# Designing a minibinder against a Priestia homing endonuclease

The target is a LAGLIDADG homing endonuclease from Priestia, or possibly one domain of it.

Target sequence: MELLNGVTGFYIDLKDKPPATSLKQFKIHSYEAARTYNGELLECNDTDVHSNFLFSVLRISNKEVYVLLNKHYPFVAFASSVHEERITFVNDKELSFFFSAFYTILGAESLNEKLMYTRKKGSVLINNDNQLNSAELAQIAYWKPITLGEVLYNYWD

Starting minibinder: MEESLSSFEEDLEGLSDFELEAFRYFLEKNKDFLKNNFESMTLKGKVIYYLFIEGLSREEVKEKFPDLSDEKIDKYMEEFKEIAKEAIEELSQ

All structures and binding outcomes here come from computer prediction, and none has been measured in the lab.

## Helices 2 and 5 of the binder

Round 1 tries K29P/I83V/E86Q/E90L. In helix 2, the binder's Lys29 hydrogen-bonds to target Arg35, Thr36 and Asn38. In helix 5, Ile83 rests on target Ser96 and Phe97, while Glu86 and Glu90 meet target Lys93. The variant comes out far behind the start in the prediction. It cannot be placed reliably on the target. Proline is a plausible culprit, since it strains helices and lacks lysine's reach, but no change is tested alone.

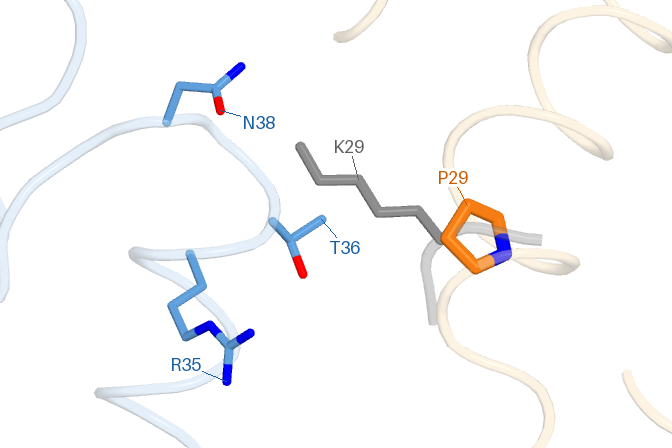
K29P beside target Arg35, Thr36 and Asn38, with the old side chain gray, the new one orange and target residues blue. Throughout, dashed lines are the polar contacts of just the one model drawn; the discussion ignores those that don't recur across predictions.

Round 2 makes F33Y/A84V. The binder's Phe33 nestles among target Ile28, His29, Glu32, Phe98 and Phe102, and Ala84 touches target Phe97. Together the changes are expected to hurt. Both positions keep their neighbors, and Tyr33 adds a hydrogen bond to target His29, but Lys29 loses its bond to target Asn38. The extra bulk may shift the fit.

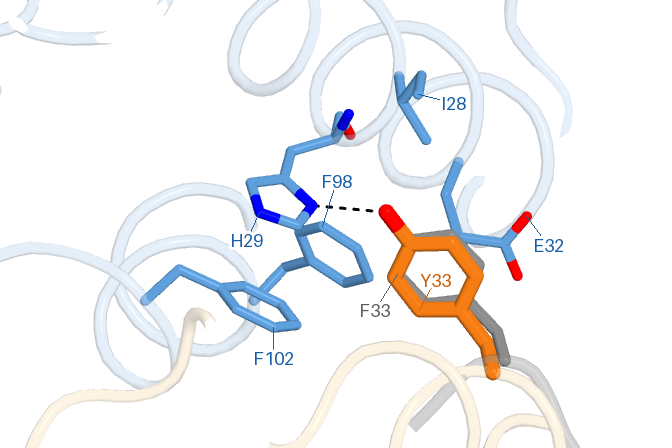
F33Y among target Ile28, His29, Glu32, Phe98 and Phe102.

Round 3, F80D/E86I, replaces the binder's ring against target Phe97 and its glutamate against target Lys93. The prediction puts it far behind. No trustworthy complex emerges, perhaps because aspartate brings charge to a greasy contact while isoleucine removes a favorable charge near the lysine.

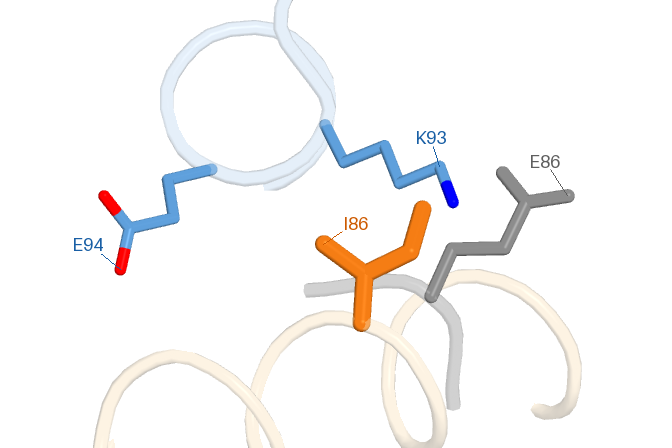
E86I near target Lys93 and Glu94, with the variant overlaid on the earlier design's pose.

## Around target Asp92 and Ser100

Round 4 combines K44R/E90Q. Lys44, in the binder's helix 3, has no lasting target contact. Glu90 touches target Lys93 and Glu94 and lies near the negatively charged Asp92. This pair comes out ahead in the prediction and becomes the best design so far. Arg44 hydrogen-bonds to the backbone of target Ser100, while neutral Gln90 keeps the glutamate's packing and its bond to the Lys93 backbone. The added bond, the relief of charge repulsion or both could explain the gain.

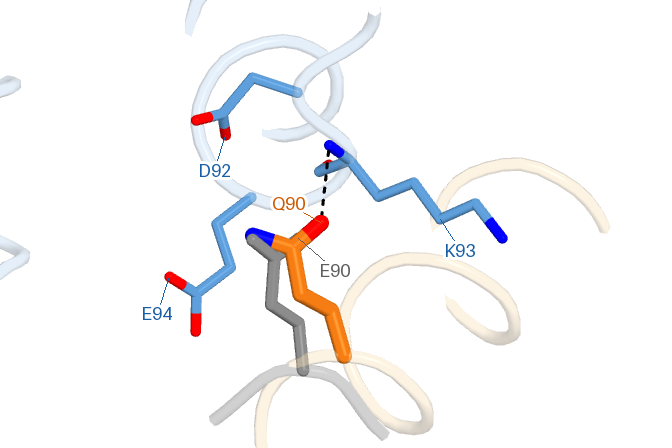
E90Q next to target Asp92, Lys93 and Glu94.

## The target's phenylalanines and their surroundings

Round 5 brings F26I/L34V/I83V/A84I. The binder's Phe26 lies against target Thr36, Phe97 and Phe98, Leu34 against Phe102, and Ile83 and Ala84 against Phe97. The set is expected to hurt badly. Its position on the target is uncertain. All the new side chains are hydrophobic, but they branch close to the backbone, which may suit both the helices and the packing poorly.

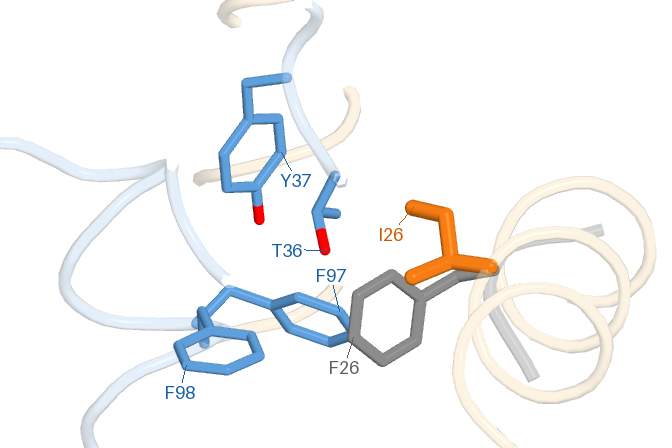
F26I with target Thr36, Tyr37, Phe97 and Phe98.

Round 6 tests F33Y/R44I, altering the binder's ring beside target His29 and the arginine bonded to target Ser100. It falls far behind the best design so far in the prediction. Tyr33 again bonds to His29, while Ile44 makes no steady contact. Losing the arginine's bond may matter, although binder Thr42 now bonds to Ser100, and the tyrosine could share the blame.

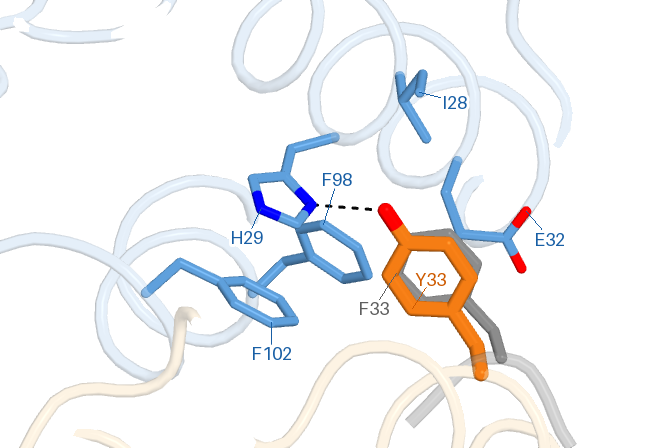
F33Y surrounded by target Ile28, His29, Glu32, Phe98 and Phe102.

In round 7, the changes are F23H/E86T. The binder's Phe23 only grazes target Phe97, and Glu86 leans on target Lys93. The predicted cost is large. His23 does rest on Phe97, but Thr86 leaves Lys93 and merely brushes target Asn91. Binder Gln90 and Leu91 also lose touch with target Glu94, suggesting that this end of helix 5 loosens.

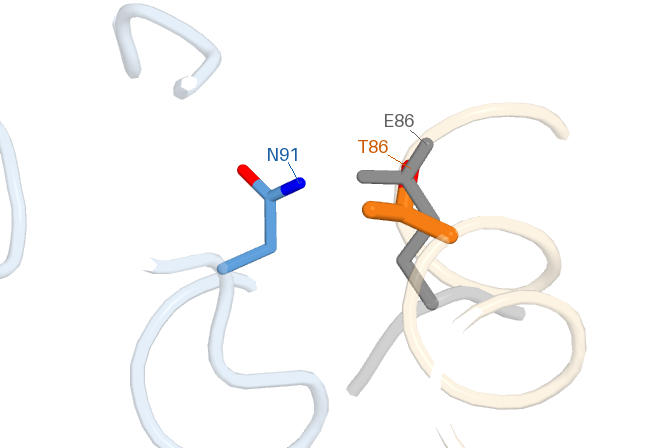
E86T near target Asn91, with the old binder overlaid on the new pose.

Round 8 applies F26L/N30D/L34Y/M41W. The binder's Phe26 covers target Thr36, Phe97 and Phe98, Asn30 hydrogen-bonds to Thr36, and Leu34 and Met41 meet Phe102. The result is far behind in the prediction. With no dependable structure, the cause is open: Asp30 might repel target Glu32, or the new rings might crowd Phe102.

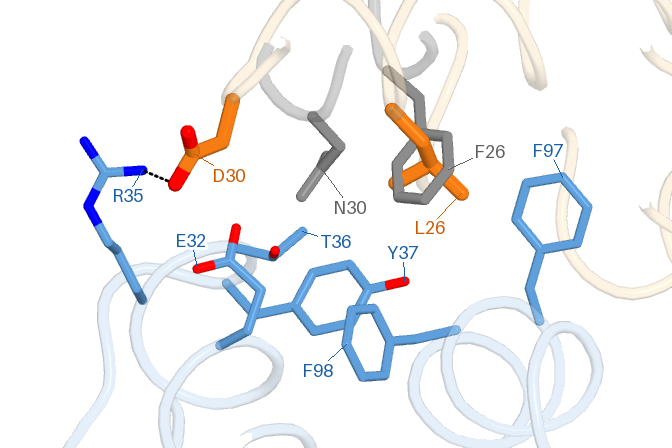
F26L and N30D with target Glu32, Arg35, Thr36, Tyr37, Phe97 and Phe98.

## The end of helix 2 and the following loop

Round 9 introduces S40T/T42N. The binder's Ser40 hydrogen-bonds to target His29. Thr42, in the loop, bonds backbone to backbone with target Ala101 and touches Phe102 and Tyr103. These changes are expected to help, and both are carried forward. Thr40 keeps the His29 bond and adds contact with target Gln25. Asn42 gives up Tyr103 but keeps the Ala101 bond and adds one to the Ser100 backbone. Binder Gln90 also gains a bond to target Asp92. Small polar side chains seem to fit this edge well.

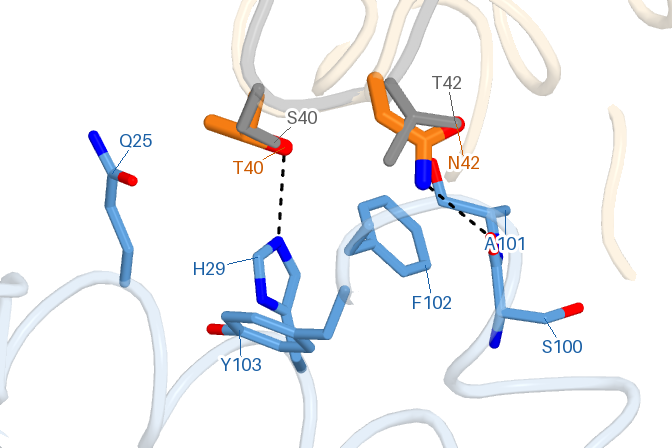
T42N and S40T with target Gln25, His29, Ser100, Ala101, Phe102 and Tyr103.

## Contacts along both helices

Round 10 pairs L34I/E86W, at binder positions touching target Phe102 and Lys93, respectively. The prediction leaves it far behind. Trp86 still meets Lys93, though without a complementary charge. Ile34 loses Phe102, and binder Lys29 loses bonds to target Arg35 and Asn38, so helix 2 may sit less snugly.

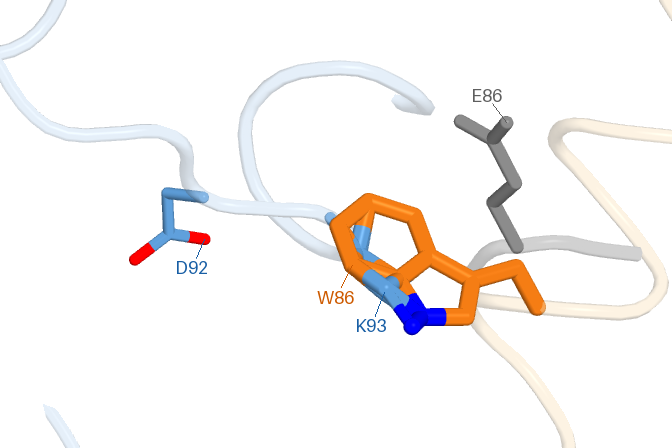
E86W beside target Asp92 and Lys93.

Round 11 makes T40K/F80V. The binder's Thr40 contacts target Gln25 and His29, and Phe80 lies on target Phe97. A large loss of binding is predicted. No convincing arrangement is found. Lysine may be too long for threonine's spot, and valine too short to replace the ring.

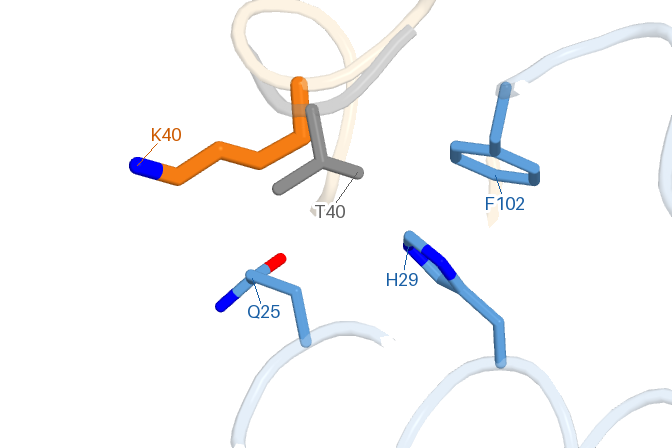
T40K with target Gln25, His29 and Phe102.

Round 12 tries I83V/E89W in helix 5, where Ile83 touches target Phe97 and Glu89 has no regular partner on the target. This variant also lands far behind in the prediction. Val83 still reaches Phe97, and Trp89 finds no steady contact. Binder Gln90 loses its bonds to target Asp92 and Lys93, which may contribute, but the contacts at the changed positions do not explain the drop.

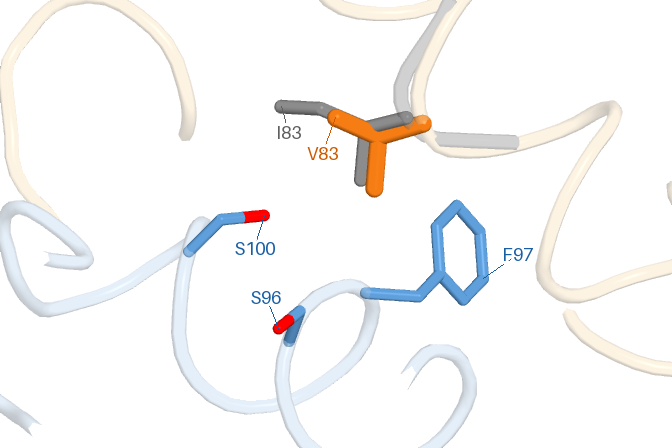
I83V near target Ser96, Phe97 and Ser100.

Round 13 combines L34F/I83L/A84H/L91S. The binder's Leu34 meets target Phe102, Ile83 and Ala84 meet Phe97, and Leu91 meets Glu94. The combination comes out ahead in the prediction and becomes the best design so far. Phe34 and His84 now set rings against the same target phenylalanines, Ser91 stays on Glu94, and Leu83 only skims Lys93, Phe97 and Ser100. Binder Ala87 gains contact with target Glu94, and Gln90 packs against Asp92. Ring-to-ring packing and a polar neighbor for Glu94 are plausible benefits, though no single change can be credited.

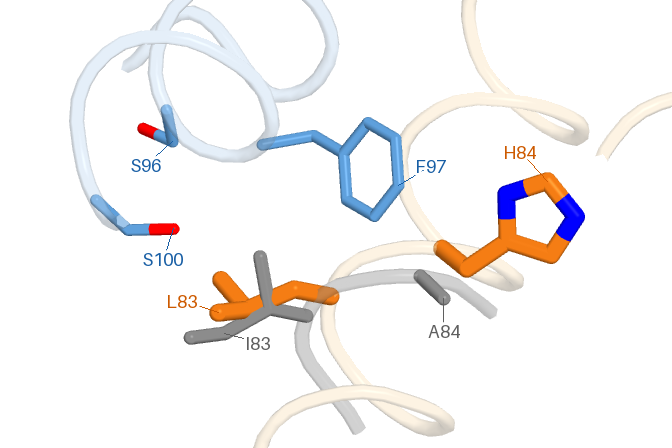
I83L and A84H with target Ser96, Phe97 and Ser100.

## Binder position 33 and the target's His29 patch

Round 14 tests F33H/A87P. The binder's Phe33 sits among target Ile28, His29, Glu32 and Phe102, and Ala87 touches target Glu94 and Phe97. The pair is expected to hurt considerably. His33 bonds to His29 and touches target Phe98 but loses Ile28. Pro87 has no stable contact and probably distorts helix 5, while binder Lys29 loses part of its hold on target Arg35.

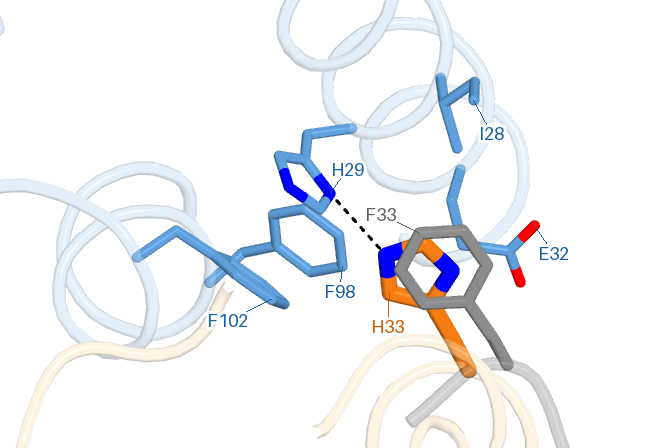
F33H among target Ile28, His29, Glu32, Phe98 and Phe102.

Round 15 makes F33L/A87S, replacing the same ring by target His29 and the same alanine by target Glu94 and Phe97. It finishes far behind in the prediction. Leu33 picks up target Phe98 but loses Ile28 and His29, and Ser87 keeps only Phe97. Leucine probably cannot span the patch as phenylalanine does, though the serine may contribute too.

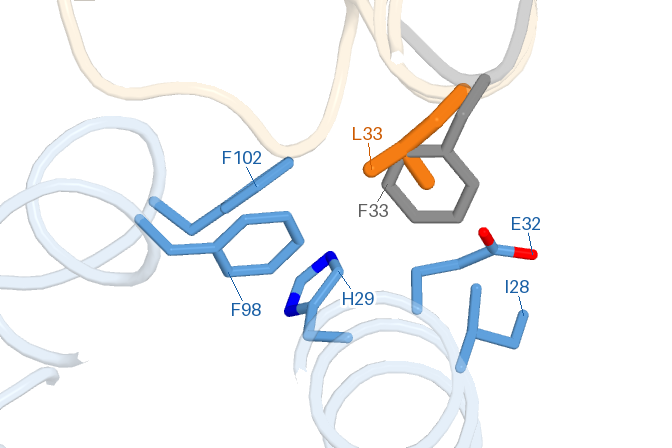
F33L with target Ile28, His29, Glu32, Phe98 and Phe102.

Round 16 applies F33L/F34I/M41I/R44K. The binder's Phe33, Phe34 and Met41 all touch target Phe102, and Arg44 bonds to target Ser100. The prediction places this variant far behind. It yields no reliable complex, possibly because the packing around Phe102 and the Ser100 bond are disturbed together.

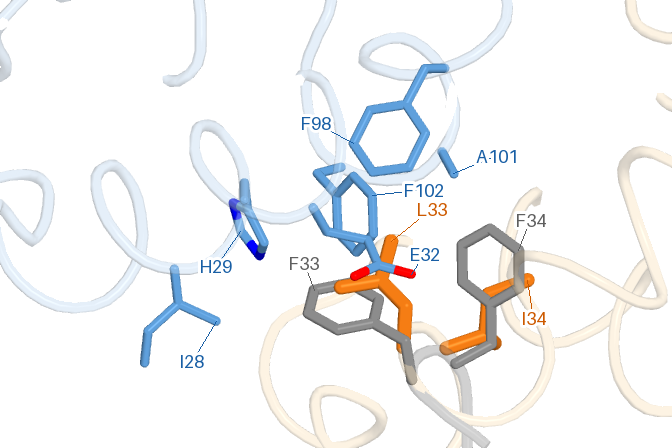
F33L and F34I with target Ile28, His29, Glu32, Phe98, Ala101 and Phe102, the variant overlaid on the earlier design's pose.

## The whole interface

The best design overall comes from round 13 and carries L34F/S40T/T42N/K44R/I83L/A84H/E90Q/L91S. It comes out far ahead of the start in the prediction, with a confidently modelled interface.

Final sequence: MEESLSSFEEDLEGLSDFELEAFRYFLEKNKDFFKNNFETMNLRGKVIYYLFIEGLSREEVKEKFPDLSDEKIDKYMEEFKELHKEAIEQSSQ

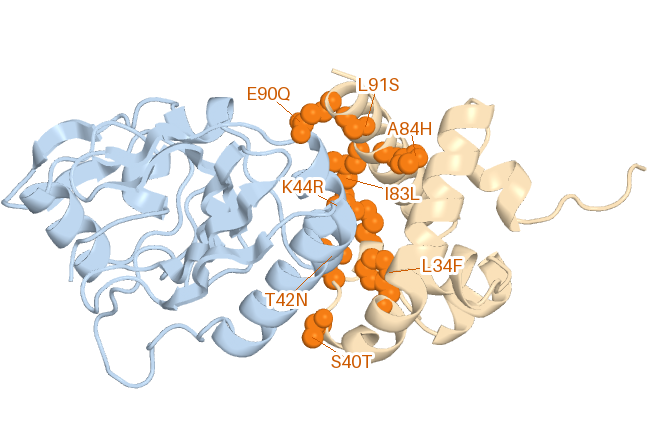
The final complex, with the target pale blue, the binder pale orange and side chains that differ from the start as orange spheres.

## What this target wants from a binder

Because changes always came in groups, preferences at single positions are inferences. The predictions favor rings against the target's phenylalanines: binder Phe26, Phe80 and His84 on Phe97, and Phe33 and Phe34 on Phe102, supported by Met41. Position 33 also spans target Ile28, His29 and Glu32, and every variant with tyrosine, histidine or leucine there falls behind.

Around that core, they favor polar side chains that can hydrogen-bond. Binder Lys29 and Asn30 hold the target's Arg35 to Asn38 stretch, Thr40 meets His29, and Asn42 and Arg44 reach the backbone around Ser100. Along helix 5, they favor glutamate at 86 beside target Lys93, a small alanine at 87, neutral glutamine at 90 near target Asp92, and serine at 91 beside target Glu94.

The predictions argue against proline in either contact helix, shrinking the core rings, and valine or isoleucine at 34 or 84. They also discourage negative charge against target Phe97 or beside Asp92, and giving up packing for a new hydrogen bond.